Scientist: The target is the addiction module toxin RelE from Nitrospirillum: MRVILTPQAQAEYIEAIEWYRQQAPGLDKRLRAAFADTRKRIAAGPLRFPSTIGGTRRARLRDFPYLVIYRLAGDTIQVVAFFHTSRRPRQWQRRM

The starting nanobody, numbered sequentially along its chain: EVQLVESGGGLVQAGGSLRLSCVASGITLGKNIMAWYRQPPGNERDWVATILRSSTMYADSVKGRFTVSRDNAKNTLYLQMNSLEPEDTATYYCWDFNHFIWGQGTLVTVSS

Predicted complex (target, then binder):
């Protein structure tokens, strides 16, 4: 199954990448690797992760305090949020 | 209330060693991404070291001399500093990437 990001999810991911890059050299590369691993795990078993509201599911990144919020749309896995666990869930839920 | 409290700073001669501690309360450090930063007098805060769940990362200036570690039983992050140089003089801070909190800092002074 193919994994795509909505524009909002991509913006959140890019913002996180840039923020970690400014905090410590190489931390952005570690975040990229963690998200790539999470996308592989979702693609391998999209129904294995806990359900959330609006027909979505959530997967937690390894090492990093982010949730990948996604839904199935036909043959495609659509990531609708890349969301820091300390932020209020309503910020992404409004996109549903 | 979540707090990070650093300790172990002090005055040390060049070539010496210190071990800094960062004790957390109100949270469990567990698998959090934690880091040490330092602020030399009159300068910006610089990154020193990061500890992730299963790995560590170091600034080039401290590689081989500093070791970051944690003790989950004591809910404490450590920075072992060896072969200290006058350029290591700074206030050292711990940082929790999961909760976005700083400690108060502990001053390290390395004299020549």
């Amino acid at each position: 199954m193919r994994v795509i990001l909505t524009p909002q999810a991509q913006a959140e991911y890019i913002e996180a990448i840039e923020w970690y890059r400014q905090q410590a050299p190489g931390l952005d590369k570690r975040l990229r690797a963690a998200f790539a691993d999470t996308r592989k795990r979702i693609a391998a078993g999209p129904l294995r992760f806990p359900s959330t509201i609006g027909g979505t599911r959530r997967a937690r990144l390894r090492d990093f305090p982010y949730l990948v919020i996604y839904r199935l749309a036909g043959d495609t896995i659509q990531v609708v949020a890349f969301f820091h666990t300390s932020r209020r869930p309503r910020q992404w839920q409004r996109r549903m | 209330e979540v707090q990070l409290v650093e300790s172990g700073g002090g005055l040390v001669q060049a070539g010496g060693s210190l071990r800094l501690s960062c004790v957390a309360s109100g949270i469990t450090l567990g698998k959090n991404i934690m880091a040490w930063y330092r602020q030399p007098p009159g300068n910006e805060r610089d990154w020193v070291a990061t500890i992730l769940r299963s790995s560590t990362m170091y600034a080039d200036s401290v590689k081989g001399r500093f070791t970051v570690s944690r003790d989950n039983a004591k809910n404490t992050l450590y920075l072992q500093m060896n072969s200290l140089e006058p350029e290591d003089t700074a206030t050292y801070y711990c940082w929790d990437f999961n909760h976005f909190i700083w400690g108060q800092g502990t001053l390290v002074t390395v004299s020549s």

Colleague: Every structure and outcome here is computed, and none has been confirmed by experiment.

Scientist: What does Asn98Leu do in the binder's CDR3?

Colleague: Predicted affinity increases, and this mutant becomes the baseline. Both side chains rest against Pro65 in a target loop, and nonpolar leucine may suit that ring better. Elsewhere, the binder's Ile33 loses touch with the target's Asp63.

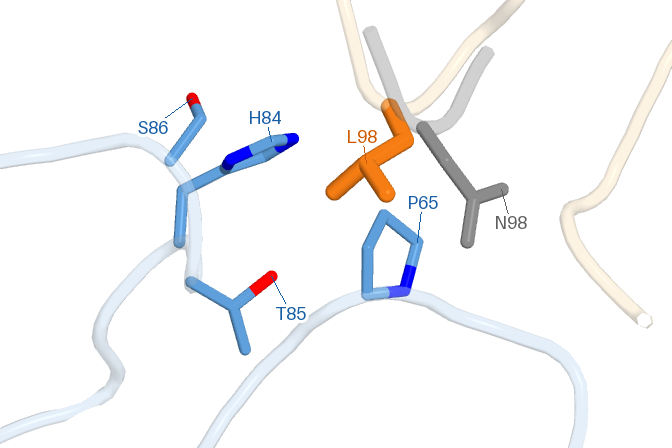
Asn98Leu near the target's Pro65 and His84, with the old side chain gray, the new one orange and target residues blue. Throughout, dashed lines are the polar contacts of just the one model drawn; a bond that most other predictions lack is treated as absent in the text.

Scientist: And Met57Leu + Trp95Phe + Phe100Tyr, spanning CDR2 and CDR3?

Colleague: Predicted binding is greatly reduced, with no reliable docking. In the baseline, Met57 lies against the target's Gly26, Leu27 and Arg30, Trp95 meets its Trp19, and Phe100 meets its Trp19 and His84. A smaller ring at 95 and a hydroxyl at 100 could disturb that aromatic cluster, but no single swap can be blamed.

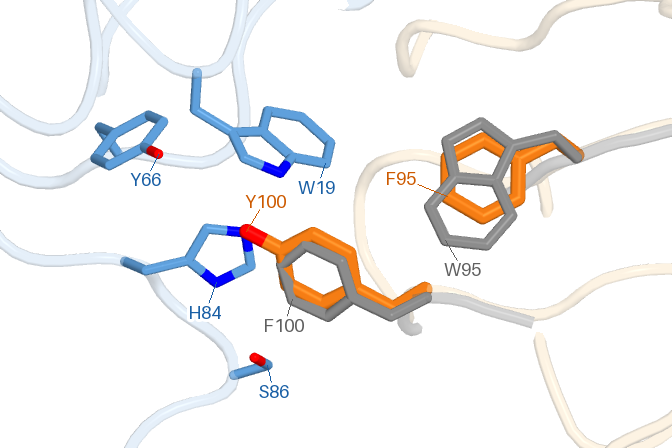
Phe100Tyr and Trp95Phe near the target's Trp19 and His84.

Scientist: What about Leu52Ile + Ser55Asp in CDR2, with Phe100Leu?

Colleague: Predicted binding is essentially unchanged, so the baseline stays. On the target, position 52 keeps Asp63 and trades Phe64 for Arg30. Asp55 replaces serine's hydrogen bond to Arg30 with a salt bridge, while Leu100 keeps His84 and releases Trp19. The binder's Arg53 exchanges a backbone hydrogen bond to Asp63 for a salt bridge, and its Met57 leaves Arg30. Gains and losses may cancel.

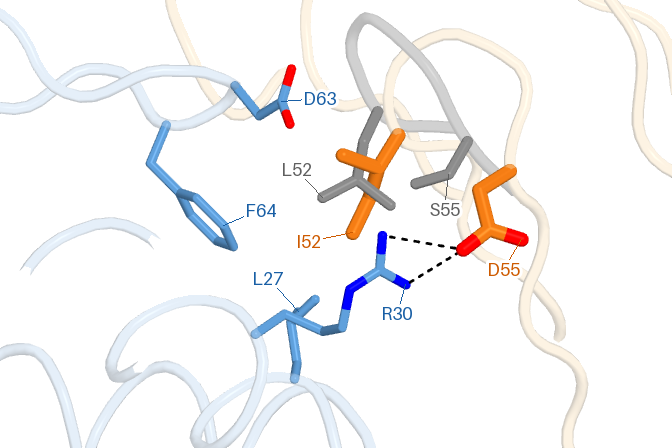
Leu52Ile and Ser55Asp beside the target's Arg30, Asp63 and Phe64.

Scientist: How does Leu52Ile fare alone?

Colleague: It is predicted to be harmful. Isoleucine touches the target's Leu27 and Asp63 but again misses Phe64, and the binder's Arg53 makes the same exchange. Branching nearer the backbone may fit this spot less well. That suggests Ser55Asp, Phe100Leu or both compensated in the previous mutant.

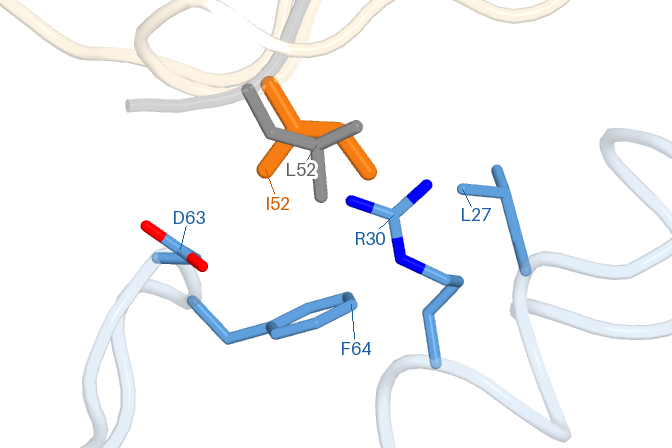
Leu52Ile among the target's Leu27, Asp63 and Phe64.

Scientist: What happens with Met57Phe in CDR2?

Colleague: Predicted affinity decreases sharply, and the complex has no dependable arrangement. Flexible methionine lies along the target's Gly26, Leu27 and Arg30, where a loop meets a helix. A rigid ring may be hard to accommodate with this baseline's other residues.

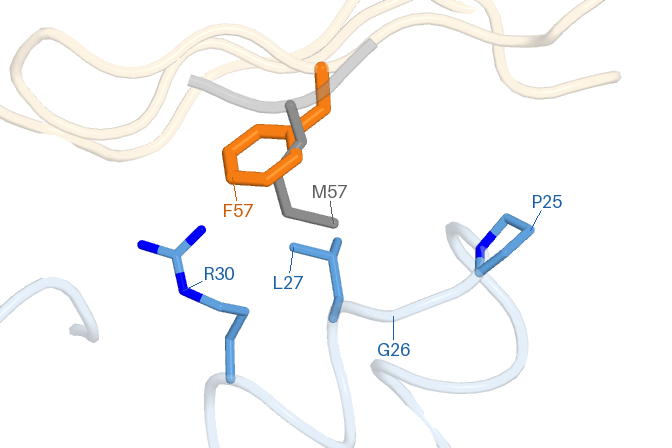
Met57Phe beside the target's Gly26, Leu27 and Arg30.

Scientist: Take Ile33Val in CDR1, with Leu52Glu + Ser55Thr.

Colleague: That is a large predicted loss, with no trustworthy placement. The binder's Ile33 normally touches the target's Leu27 and Phe64, and valine would have less reach. Glutamate would put a negative charge near the target's Asp63, and threonine could disturb the hydrogen bond to its Arg30. Any of these might contribute.

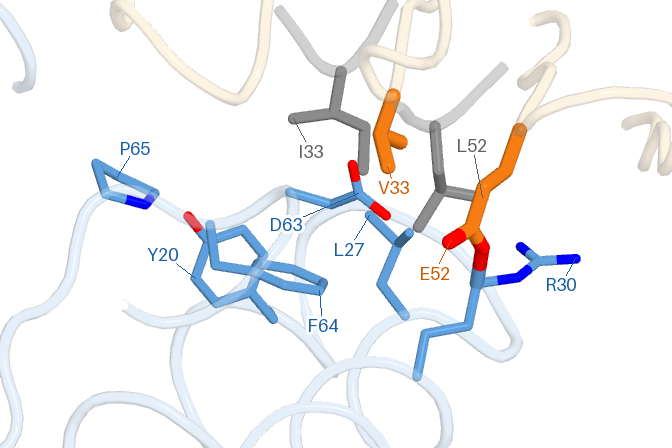
Ile33Val and Leu52Glu near the target's Leu27, Asp63 and Phe64.

Scientist: And Leu52Tyr?

Colleague: Predicted binding is much reduced, and the docking becomes uncertain. Leucine fits against Asp63 and Phe64 in the target's loop, where tyrosine's long, rigid side chain is plausibly too bulky. Together with the isoleucine result, this suggests a site sensitive to shape.

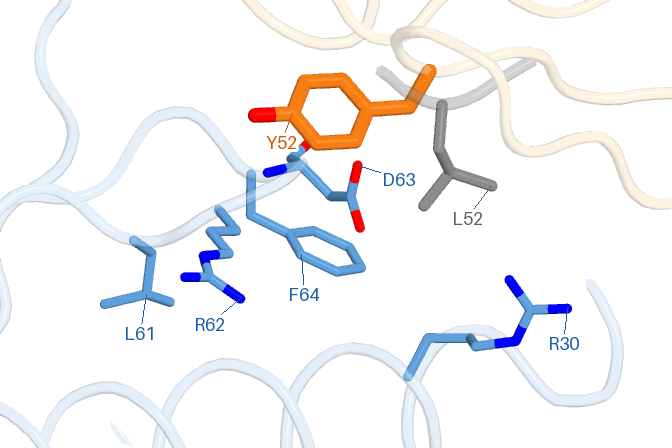
Leu52Tyr, laid onto the baseline's pose, near the target's Asp63 and Phe64.

Scientist: What comes of Ser54Lys in CDR2, with Phe97Tyr + Phe100His in CDR3?

Colleague: The combination is predicted to be very harmful, leaving no credible complex. Ser54 only grazes the target's Asp63, whereas Phe97 nestles among its helical Trp19, Tyr20, Gln23 and Leu27. Added polarity there, or at 100 beside Trp19, could be costly, though the effects can't be separated.

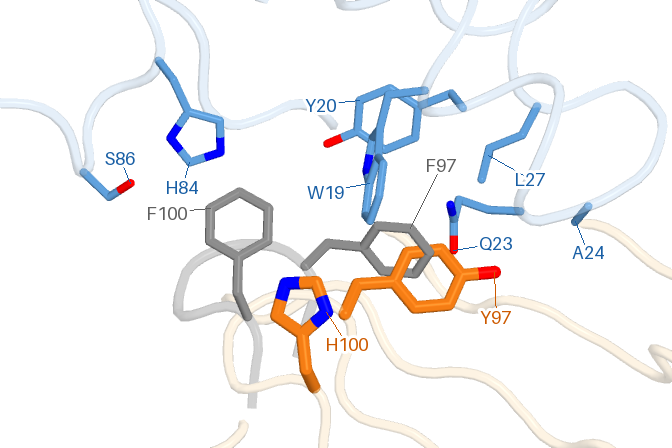
Phe97Tyr and Phe100His near the target's Trp19, Tyr20, Leu27 and His84.

Scientist: What about Ser55Thr by itself?

Colleague: Predicted affinity decreases. Serine hydrogen-bonds to the target's Arg30, while threonine only brushes it. The hydroxyl remains, but the extra methyl may turn it away from a useful angle.

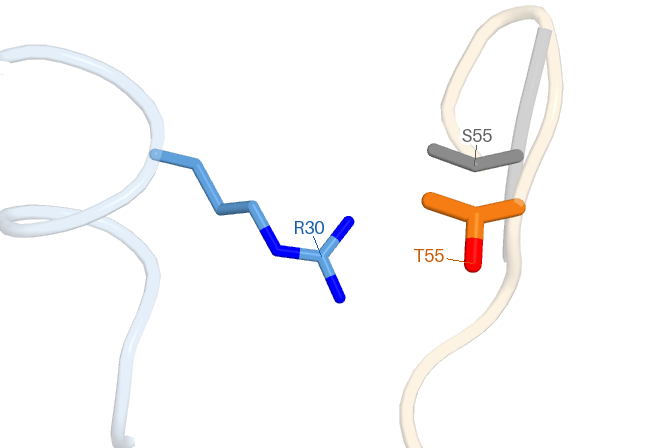
Ser55Thr beside the target's Arg30.

Scientist: How about Ile33Lys + Thr56Ile + Phe97Tyr, one in each CDR?

Colleague: A steep predicted loss follows, without a settled binding position. Lysine would bring a charge to where Ile33 meets the target's nonpolar Leu27 and Phe64, and tyrosine adds a hydroxyl beside the target's helices. Thr56 has little contact to lose, just skimming the target's Arg30, so the other swaps seem likelier causes.

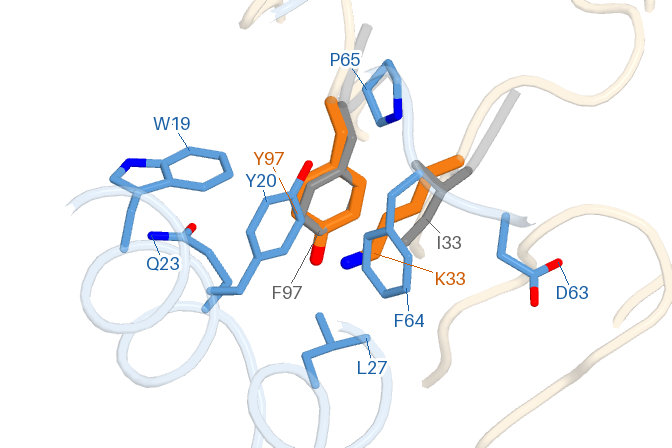
Phe97Tyr and Ile33Lys, laid onto the baseline's pose, near the target's Trp19, Leu27 and Phe64.

Scientist: And Ser54His + Ser55Thr + Phe97Tyr?

Colleague: Predicted binding is again greatly reduced, and no convincing complex forms. Histidine adds bulk near the target's Asp63, and Ser55Thr already carries a predicted cost alone. The deeper drop suggests that histidine, tyrosine or their combination adds to it.

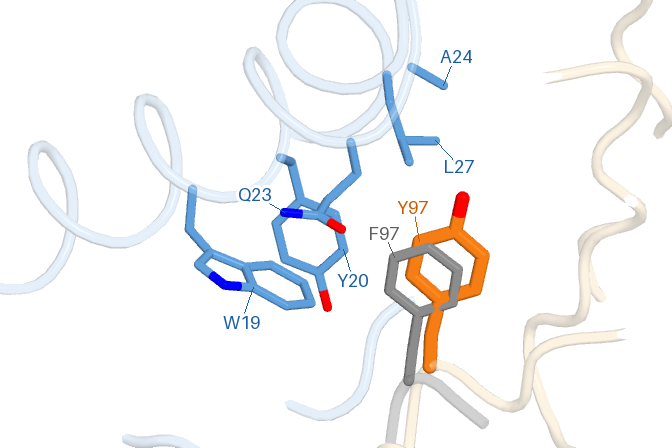
Phe97Tyr among the target's Trp19, Tyr20, Gln23 and Leu27.

Scientist: What does Phe97Asp do?

Colleague: Predicted affinity decreases steeply, and the binder can't be placed reliably. The swap removes the ring that fits against the target's Trp19, Tyr20, Gln23 and Leu27. A short, charged side chain would probably leave a gap and be costly to shield from water.

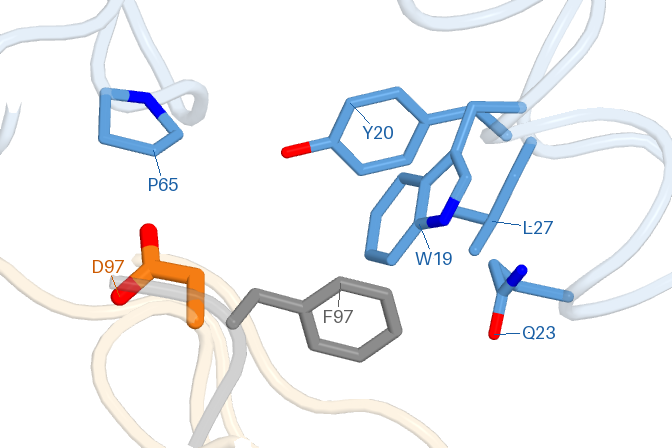
Phe97Asp, laid onto the baseline's pose, near the target's Trp19, Tyr20 and Leu27.

Scientist: What about Leu52Arg + Phe97Tyr + Phe100Val?

Colleague: This mutant is predicted to be strongly harmful, with its docking unresolved. Arginine might pair with the target's Asp63, but it replaces a nonpolar contact with Phe64 and lies near the like-charged Arg30. Valine offers less surface to the target's Trp19 and His84. Every mutant containing Tyr97 fares badly, though always alongside other swaps.

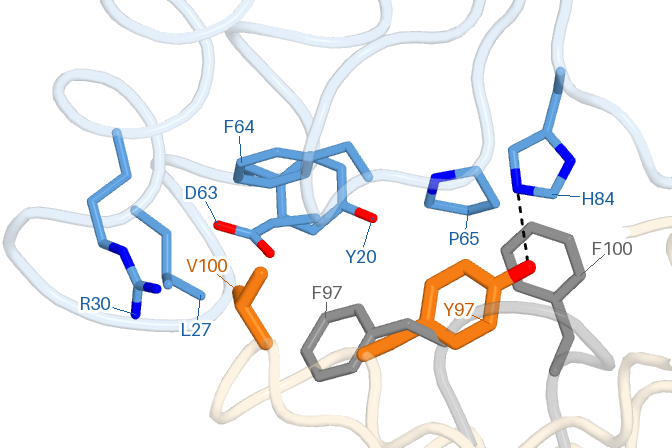
Phe97Tyr and Phe100Val with the target's Tyr20, Leu27, Phe64 and His84.

Scientist: And Met57Phe + Leu98Asn + Phe100Leu?

Colleague: Predicted affinity increases greatly, making this the new baseline. Phe57 rests on the target's Gly26, giving up Leu27 and Arg30. The binder's Thr50 and Leu52 now reach Leu27, and Leu52 also reaches Arg30. The restored Asn98 stays against the target's Pro65 and adds a backbone hydrogen bond to Ser86, while Leu100 keeps His84 but not Trp19. The binder's Arg53 loses its backbone hydrogen bond to Asp63, and its Phe97 leaves Gln23.

Met57Phe alone was a large predicted loss, and Leu98 had been a predicted gain, so these positions appear to depend on one another. Perhaps the CDR3 changes let the binder settle differently and accommodate the ring, but no single swap earns the credit.

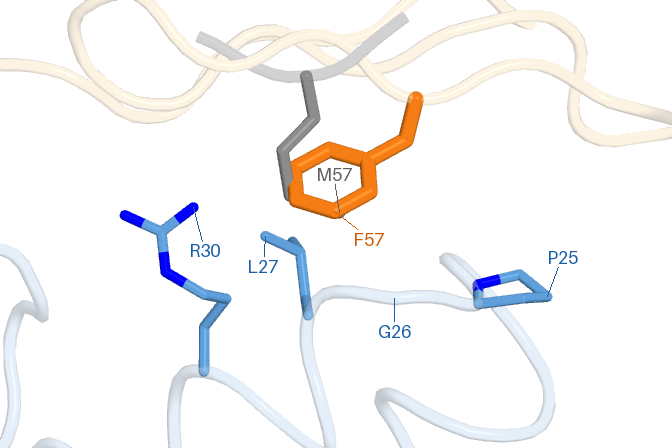
Met57Phe near the target's Pro25, Gly26 and Leu27.

Scientist: From there, what does Trp95Ser do in CDR3?

Colleague: Predicted binding is reduced. Tryptophan lies against the target's Trp19, while serine makes no lasting contact. The binder's framework Trp47 picks up the target's Gln23, and its Phe57 reaches Leu27, but these apparently don't replace the aromatic contact.

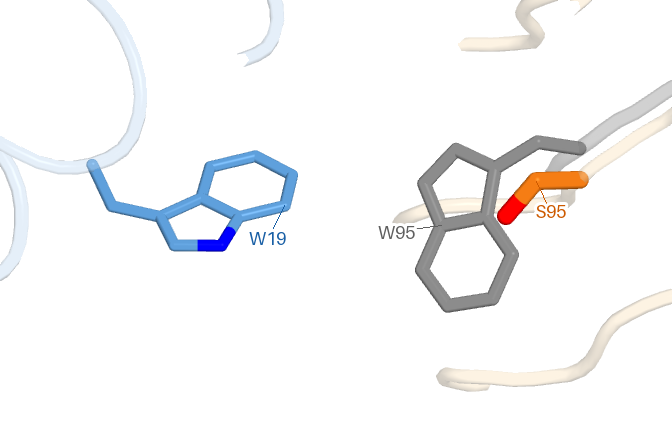
Trp95Ser beside the target's Trp19.

Scientist: What about Ile33Tyr in CDR1?

Colleague: It brings a large predicted loss and no dependable docking. Isoleucine fits against the target's Leu27 and Phe64, where a bigger ring with a polar tip probably crowds the interface.

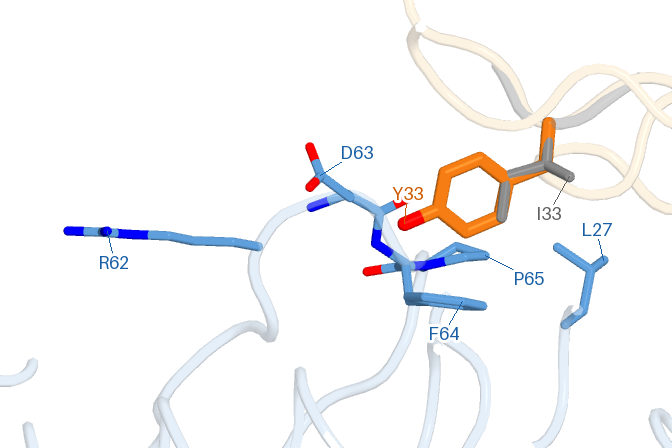
Ile33Tyr, laid onto the baseline's pose, near the target's Leu27 and Phe64.

Scientist: And Ile33Met + Leu52Ile + Phe57Lys?

Colleague: Predicted affinity decreases sharply, with the binder's position left uncertain. Ile33 and Leu52 share the target's Leu27 and Phe64, and both change shape here, while lysine replaces the ring on its Gly26. Leu52Ile was predicted to be harmful in the earlier baseline, but its share here is unknown.

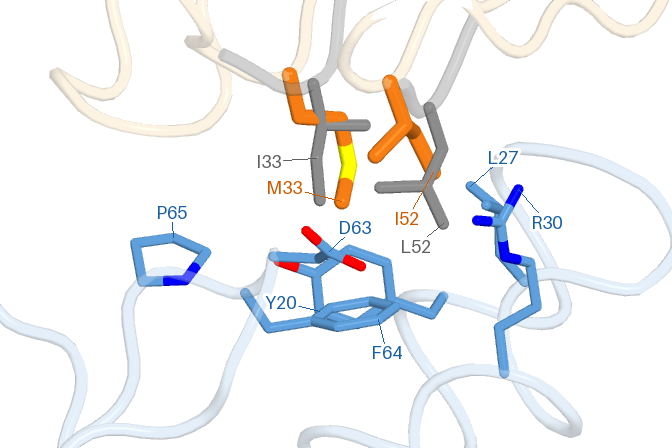
Leu52Ile and Ile33Met among the target's Leu27, Arg30 and Phe64.

Scientist: How does Ile33Met + Phe57Met + Asn98Ser fare?

Colleague: Predicted binding is greatly reduced. Met33 keeps the target's Leu27 and Phe64 and adds Tyr20, while Met57 spans Gly26, Leu27 and Arg30 again. The binder's Arg53 regains its backbone hydrogen bond to Asp63, and its Phe97 returns to Gln23. However, the binder's Thr50 and Leu52 leave Leu27, and Leu52 leaves Arg30. Ser98 loses the hydrogen bond to the target's Ser86 and only skims the stretch from His84 to Ser86, along with Pro65. The interface seems to slip back toward its earlier arrangement, though the responsible swap is unclear.

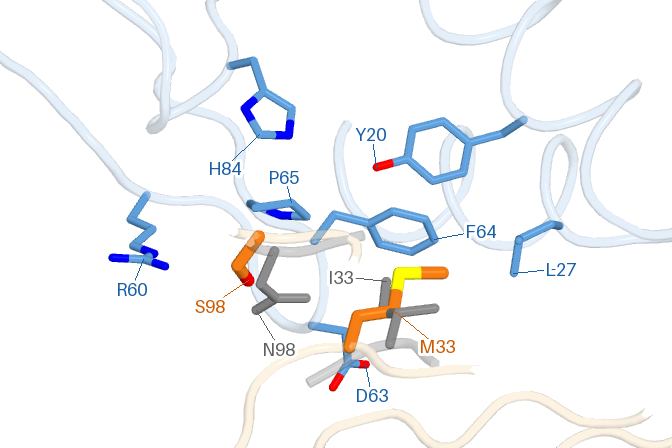
Ile33Met and Asn98Ser near the target's Tyr20, Phe64, Pro65 and His84.

Scientist: Which design is best overall?

Colleague: The Met57Phe + Leu98Asn + Phe100Leu mutant, which differs from the start only by Met57Phe + Phe100Leu. Its predicted binding is greatly improved over the start, with moderate confidence in the modelled interface.

Its sequence is: EVQLVESGGGLVQAGGSLRLSCVASGITLGKNIMAWYRQPPGNERDWVATILRSSTFYADSVKGRFTVSRDNAKNTLYLQMNSLEPEDTATYYCWDFNHLIWGQGTLVTVSS

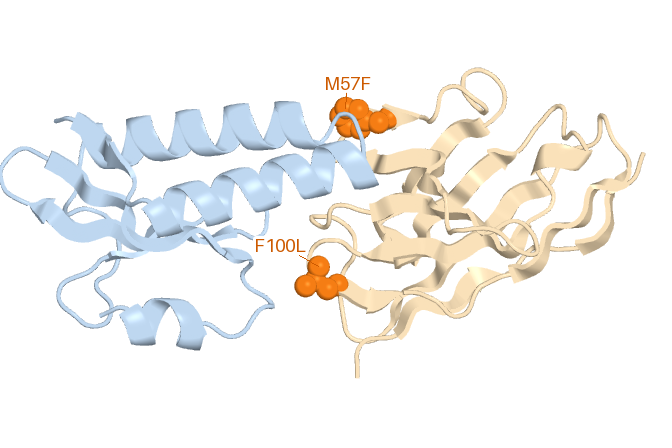
The whole final complex, with the target pale blue, the binder pale orange and side chains that differ from the start as orange spheres.

Scientist: So what does this target want from a binder?

Colleague: The predictions favor closely fitted nonpolar side chains on the target's Trp19, Tyr20, Leu27 and Phe64. That means aromatic Trp95 and Phe97 against the helices, and aliphatic Ile33 and Leu52 against Leu27 and Phe64. They favor Phe57 on the target's Gly26 when accompanied by Asn98 beside its Pro65 and Ser86, and Leu100 on its His84.

Around that core, the modelled binder's Ser55 hydrogen-bonds to the target's Arg30, and its Arg53 pairs with Asp63. Framework Tyr37 and Trp47 meet the target from Gln23 to Pro25, though neither they nor Arg53 are varied.

The predictions argue against tyrosine at 33 or 52, isoleucine at 52, threonine at 55, serine at 95 and aspartate at 97. Charges at 33 or 52 and tyrosine at 97 look risky too, but appear only in combinations. Positions 57, 98 and 100 are best judged together.